The binder covered a largely helical surface of its target, a chitin-binding type-3 domain-containing protein from Oscillospiraceae. Nonpolar and aromatic side chains filled the middle of this surface, and polar and charged ones lay around its edge.

Target sequence: MWDMNGQVQQFYRLLQLFAAQLEPARAMEVAWVYPEFVPGVVYQTGDYLRRGLNAVGDPQLYQVTLDHRSSAGAPPERTPELYEPVGLDGGGTPLWSRPAGDADGYERGDVVSFRGLRYRCLADRCLFSPEEAPADWEAQPQNAEEPPVD

The starting design, a 69-residue minibinder: QLTLEDMIEALENGKKSKKKGASIELVLTDQQRDELVKKVSDDPKKQERKKALIKEMVKEIMERLKKLQ

The predicted pose of the binder on its target:
């Protein structure tokens, strides 16, 4: 049970009710609104939950892919048959999402995936996409993910 | 004017509000928004993004509630 006051708790419940209906592409932007992983409970296909952090320090969102009862021995990060990570590219890099304002910008050194390529933030604050502000981003090497064929 | 309980009931059940034609106003005070963000955020630097996203979700919730009337 939350320790929030009654009105704040009701607002949060409204947010969660709305967020439960979101498609994954939108759900990833509000990963923090979903409950944390809890062992020993019944999850249903389509449920969202968060567990741990991604590489840019945001909560990692998962979506349940099969009805089951959770266990501490099978957390989302180790159980890909039951939980699908949301908001990562195929290599595990967080997808770029538009910051809300100056304080929410990407920090120097953050790496994101945008349109299939990886970029590292070059400024203390990156507010725009690699396409919109290419001077703020450095394209990362991509061929290391594909082993050479000899 | 719809209460928070009315809004929660409408979204949970997908039913029209008992108070048809009532005004819809869902506004978080700065204090309420800050309290919520502190409860859901581990990183102070990311709190502004959460505040902005709450504003957008509130707007969408209000639009959905109007359609249920």
């Amino acid at each position: 049970m939350w320790d929030m006051n009654g009105q704040v708790q009701q607002f949060y419940r409204l947010l969660q009710l709305f967020a439960a209906q979101l498609e994954p592409a939108r759900a990833m932007e509000v990963a923090w609104v979903y409950p944390e992983f809890v062992p020993g409970v019944v999850y249903q296909t389509g449920d969202y939950l968060r567990r741990g952090l991604n590489a840019v320090g945001d909560p990692q969102l998962y979506q349940v892919t099969l009805d089951h009862r959770s266990s501490a021995g099978a957390p989302p990060e180790r159980t890909p048959e039951l939980y699908e990570p949301v908001g990562l590219d195929g290599g595990g890099t967080p997808l770029w999402s538009r910051p809300a304002g100056d304080a929410d910008g990407y920090e120097r050194g953050d790496v994101v995936s945008f349109r299939g390529l990886r970029y590292r933030c070059l400024a203390d604050r990156c507010l725009f996409s690699p396409e919109e502000a290419p001077a703020d981003w450095e394209a990362q090497p991509q061929n290391a993910e594909e082993p050479p064929v000899d | 004017q719809l209460t928070l309980e009315d809004m929660i009931e409408a979204l949970e059940n997908g039913k029209k509000s008992k108070k048809k034609g009532a005004s819809i106003e869902l506004v978080l005070t700065d204090q309420q928004r800050d309290e919520l963000v502190k409860k859901v955020s581990d990183d102070p630097k990311k709190q502004e993004r959460k505040k902005a996203l709450i504003k957008e979700m509130v707007k969408e919730i209000m639009e959905r509630l109007k359609k249920l009337q």

The binder's first helix lay against target Q10, R13, L14 and L17, its third against V8, Y12 and W32, and its fourth across L15, F18, V30 and W32. Nothing here was measured: the structures and effects on binding came from a prediction model and are, presumably, reasonable guesses. Each mutant was made from the running best and compared with it.

## Mutant 1: L28I and Q32N

Binder L28, in a loop, rested on target F11, while binder Q32, in helix 3, hydrogen-bonded to target Q7 and touched V8. Replacing them with isoleucine and asparagine brought a large predicted loss, and the binder could not be placed reliably. Isoleucine branches nearer the backbone and asparagine has a shorter reach, but neither replacement could be blamed separately.

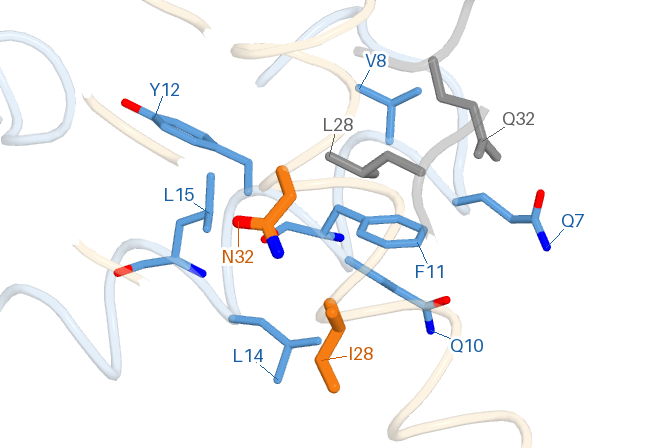
L28I and Q32N, laid onto the earlier pose near target Q7, V8 and F11, with old side chains gray, new ones orange and target residues blue. Dashes in these pictures mark polar contacts in a single prediction; the text follows the consensus of the predictions, so the two can differ.

## Mutant 2: L26R

In helix 2, binder L26 contacted target F11 and L14. With arginine there, the design was predicted to bind far worse, and its position on the target became uncertain. A long, charged side chain probably fitted poorly against these nonpolar residues in this arrangement of the complex.

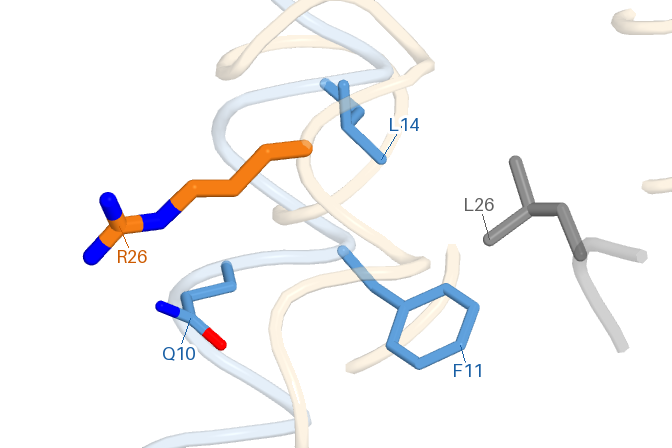
L26R, laid onto the earlier pose beside target Q10, F11 and L14.

## Mutant 3: I8V and V40E

Binder I8, in helix 1, lay among target Q10, R13, L14 and L17, and binder V40, in helix 3, met target Y12 and W32. Together, I8V and V40E were predicted to diminish binding sharply, leaving no dependable model of the complex. One trimmed a nonpolar side chain and the other put a charge against aromatic rings; either could have been costly.

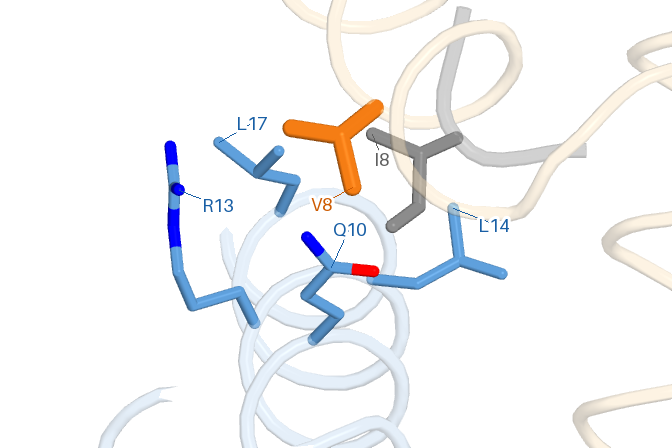
I8V with target Q10, R13, L14 and L17.

## Mutant 4: L11Q

Binder L11, in helix 1, leaned on target L14. Glutamine in its place gave a large predicted loss and no trustworthy pose. Glutamine is similar in size, but its amide needs hydrogen-bond partners, which a neighbouring leucine side chain cannot supply. That mismatch was a plausible cause.

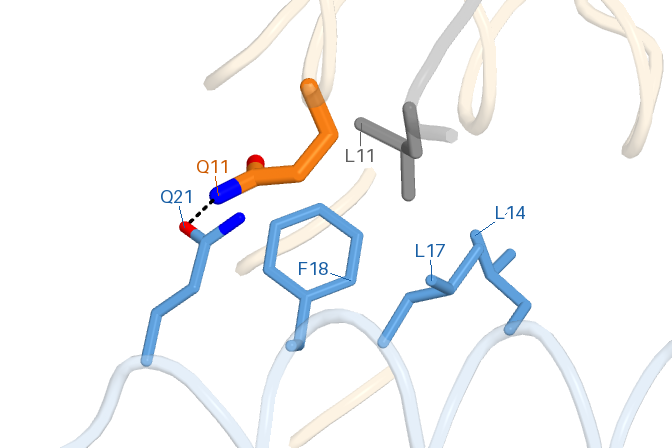
L11Q with target L14, L17, F18 and Q21.

## Mutant 5: L4V and I61V

Binder L4, in helix 1, touched target Q7 and Q10, and binder I61, in helix 4, sat against target L14, L15 and F18. The mutant with valine at both positions was predicted to bind much worse, with no clear placement. Each replacement removed a carbon and may have loosened the fit, though their shares were unknown.

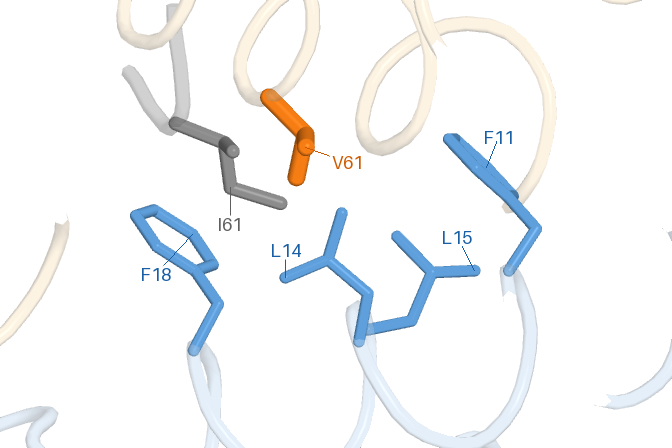
I61V with target F11, L14, L15 and F18.

## Mutant 6: K20P

Binder K20 lay in a loop and had no lasting contact with the target. Proline there was predicted to boost binding, and this mutant became the running best. P20 also stayed clear of the target, so contacts did not explain the gain. Proline restricts the backbone and may have steadied the loop.

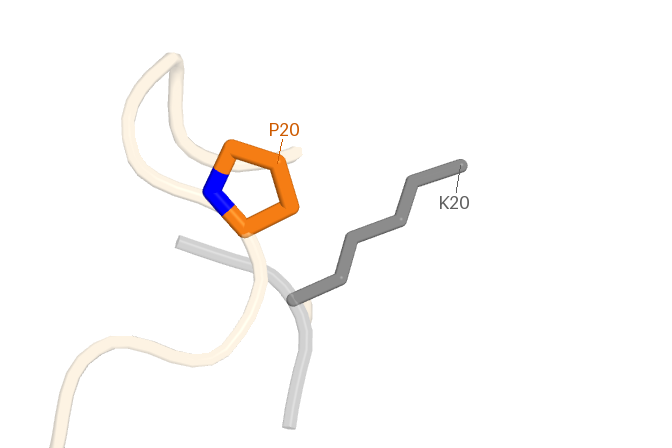
K20P, with no target residue close enough to draw.

## Mutant 7: E48K

Binder E48, in helix 4, only grazed target A103. Reversing its charge with lysine produced a large predicted loss, and the model no longer settled on a pose. So faint a contact could hardly account for this. The glutamate may have helped balance the positive residues around it in the binder.

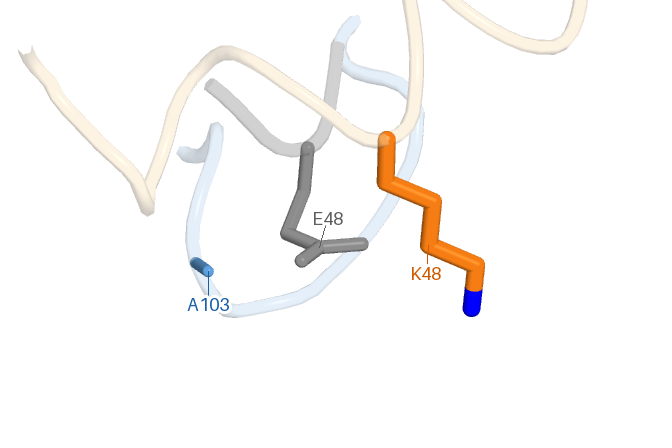
E48K beside target A103.

## Mutant 8: K18G

Binder K18 was another loop residue without a persistent target contact. The glycine mutant was predicted to bind far worse and could not be positioned with confidence. Contacts again offered no explanation, but glycine frees the backbone, and a looser loop might have held the helices in place less well.

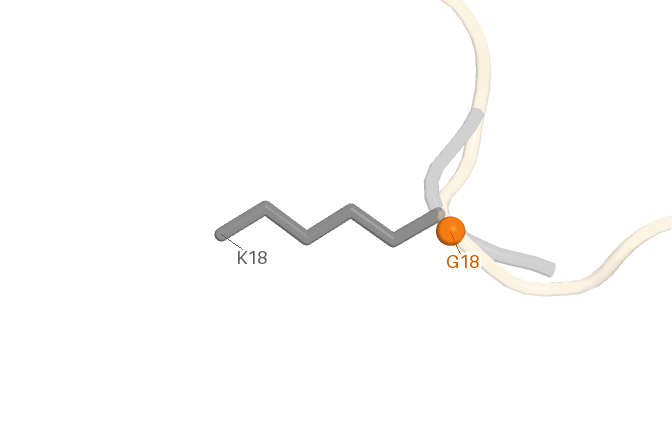
K18G, laid onto the earlier pose, with no target residue close enough to draw.

## Mutant 9: V40L and K50Y

Binder V40 touched target Y12 and W32, and binder K50, in helix 4, also lay against W32. Leucine and tyrosine at these positions gave a predicted gain, and both were carried forward.

L40 and Y50 kept the same partners. Elsewhere, binder R49 gained a salt bridge to target D58 and lost a hydrogen bond to the backbone of target R98, while binder L53 reached target A100. A larger aliphatic side chain and an aromatic ring probably covered the tryptophan better, although the credit could not be divided between them.

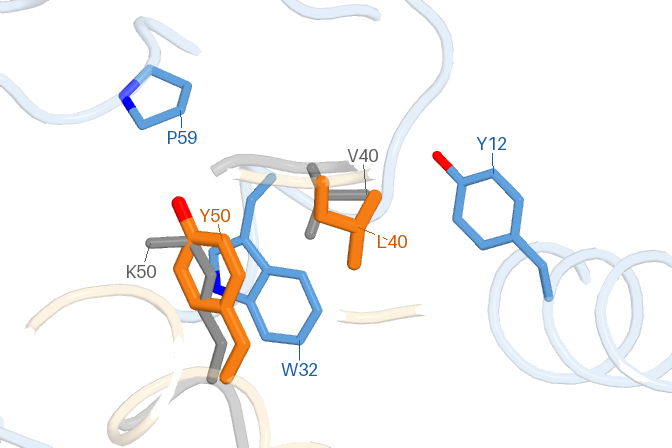
V40L and K50Y with target Y12, W32 and P59.

## Mutant 10: L11V

Binder L11 still rested on target L14. Replacing it with valine was predicted to diminish binding, so leucine stayed. V11 touched both target L14 and L17, a reminder that an extra neighbour need not mean a better fit. Valine is shorter and less suited to helices; with the glutamine result, this suggested that both leucine's shape and its nonpolar character mattered.

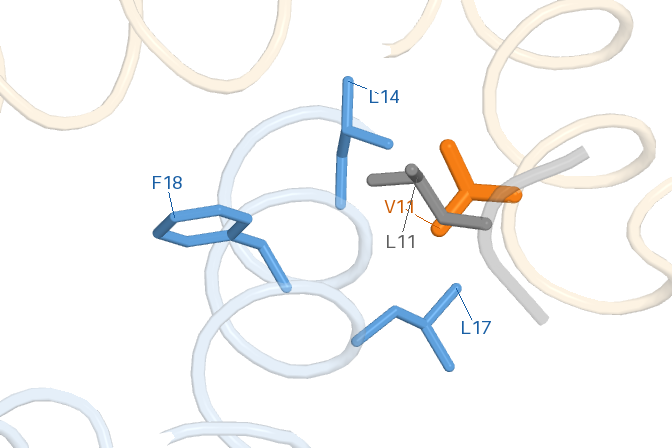
L11V with target L14, L17 and F18.

## Mutant 11: Q32N

Binder Q32 hydrogen-bonded to target Q7 and touched V8. With asparagine as the only replacement, the design was predicted to bind better and became the running best.

N32 gave up the hydrogen bond and lay against target V8 and F11, and the whole binder shifted. Binder L2 reached target L17, and binder L4 left Q10 for L17 and F18, while binder I8 lost Q10 and L14. The shorter side chain may have allowed a better seating on the nonpolar surface. This cast suspicion on L28I in mutant 1, but the background had since changed, so it did not settle the matter.

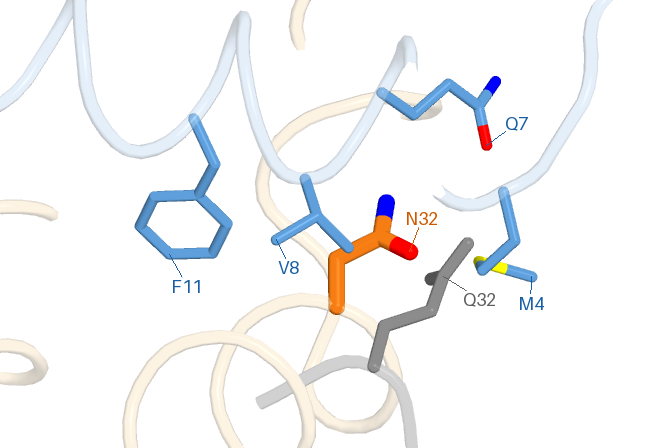
Q32N with target M4, Q7, V8 and F11.

## Mutant 12: A22Q

Binder A22, in helix 2, made no regular contact with the target. Glutamine left predicted binding about the same and was not kept. It found no target partner either, and the position probably had room for a larger polar side chain.

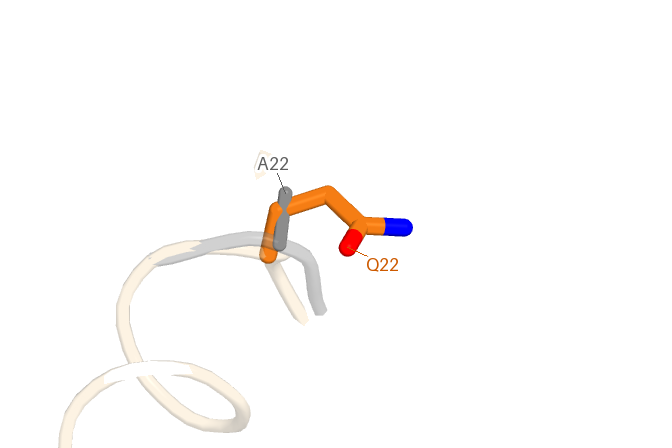
A22Q, with no target residue close enough to draw.

## Mutant 13: L40G

Binder L40 lay against target Y12 and W32. Removing its side chain with glycine led to a predicted loss. G40 held neither contact, and binder L53 also lost touch with W32. Leucine likely supported this aromatic corner, and glycine may have weakened helix 3 as well. That reading agreed with the earlier mutants carrying glutamate or leucine here.

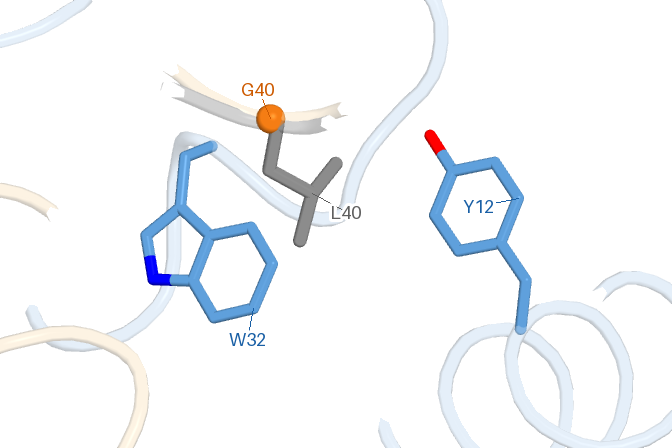
L40G with target Y12 and W32.

## Mutant 14: L2M and Q31E

Binder L2, ahead of helix 1, touched target L17, and binder Q31, in helix 3, just brushed target M4. Methionine and glutamate at these positions made no appreciable difference to predicted binding, and neither was kept. M2 still met L17, E31 had no steady partner, and binder K39 picked up target M4. Both positions seemed peripheral.

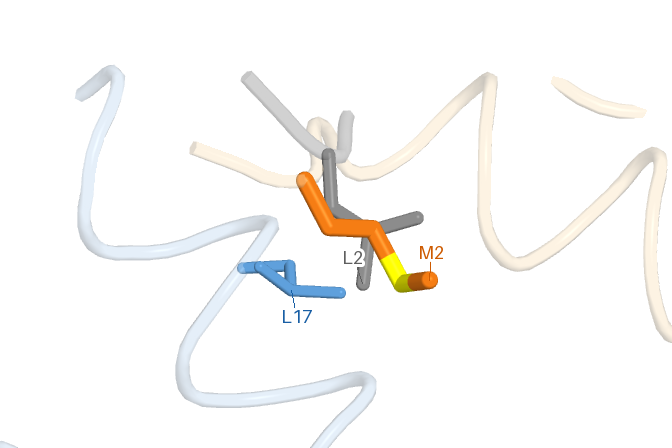
L2M beside target L17.

## Mutant 15: L26D and E35M

In the shifted pose, binder L26 only skimmed target Q7, while binder E35, in helix 3, contacted target V8. The mutant with L26D and E35M was predicted to bind about as well as the running best, which stayed in place. D26 remained marginally near Q7, and M35 touched V8. A charge at position 26 was perhaps tolerable now, unlike in mutant 2, because it no longer faced target F11 and L14. The two replacements could also have offset each other.

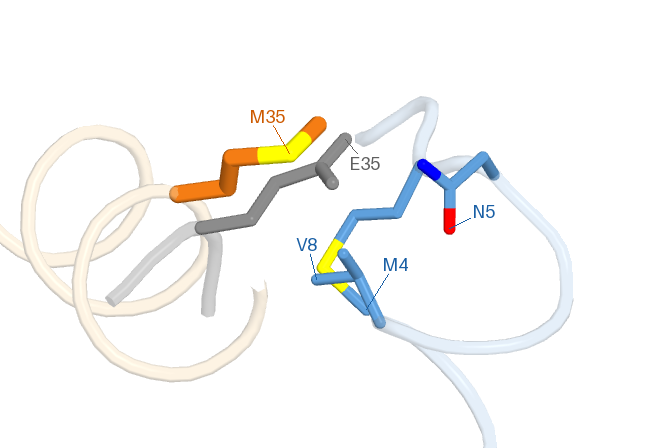
E35M with target M4, N5 and V8.

## Mutant 16: L2M

The replacement of binder L2, which touched target L17, was next tried alone. Predicted binding was essentially unchanged, and leucine was retained. M2 made only a glancing contact with L17, suggesting that little depended on the exact fit at this end of the chain.

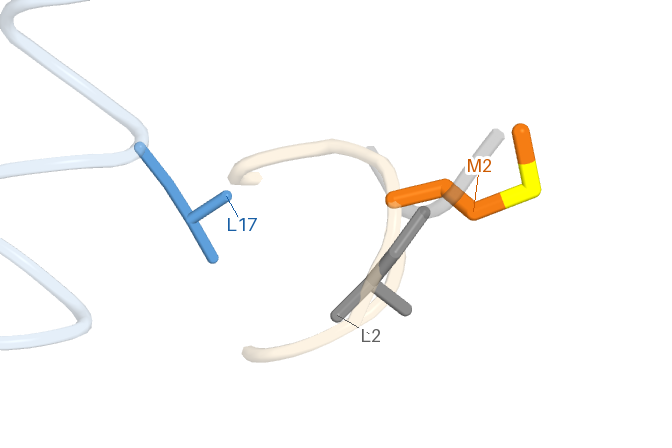
L2M alone, next to target L17.

## Mutant 17: L28F and L53H

Binder L28 now contacted target F11 and L14, and binder L53, in helix 4, rested on target V30 and W32. Phenylalanine and histidine brought neither a clear predicted gain nor a loss, and were not adopted. Both kept those partners, and H53 added a hydrogen bond to W32. Rings apparently fitted at both sites, though the new bond may only have repaid the cost of burying a polar group.

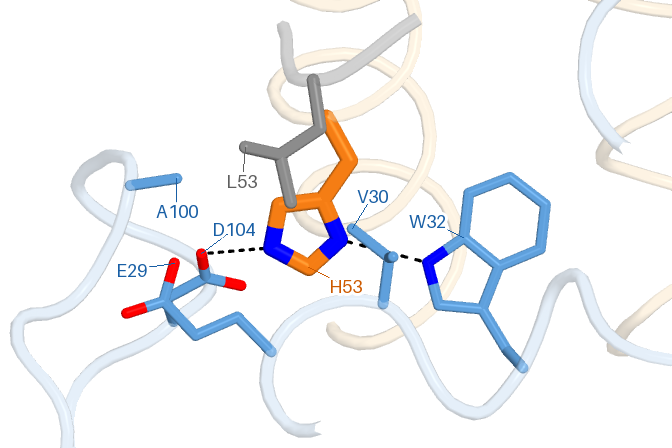
L53H with target E29, V30, W32, A100 and D104.

## What the target wanted

The best design overall was mutant 11, carrying K20P, Q32N, V40L and K50Y. It was predicted to bind far better than the start, with a confidently modelled interface.

Final sequence: QLTLEDMIEALENGKKSKKPGASIELVLTDQNRDELVKKLSDDPKKQERYKALIKEMVKEIMERLKKLQ

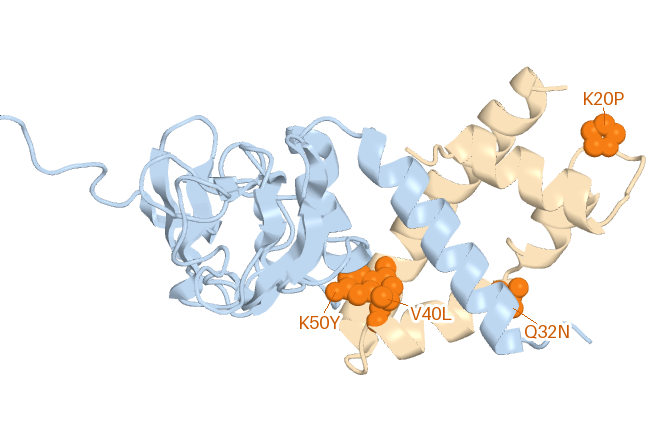
The final complex, with the target pale blue, the binder pale orange and the side chains that differ from the start as orange spheres.

The predictions favored broad nonpolar cover of target F11, L14, L15, L17 and F18, supplied by binder L4, M7, L11, L28, L36, I54, M57 and I61. Leucine was preferred at binder position 11, and the short asparagine at 32. Around target Y12 and W32, they favored leucine at binder position 40, paired with tyrosine at 50.

Charged binder residues lined the rim: K45 paired with target E107, R49 with D58 and D104, and E60 with R26, while R64 hydrogen-bonded to Q21. These were never replaced, so their individual worth remained untested. Binder positions 2, 22 and 31 appeared tolerant, and proline was favored at loop position 20.

The predictions argued against shrinking binder residues 11 and 40, placing polar or charged groups against the nonpolar centre, and introducing glycine at 18 or lysine at 48.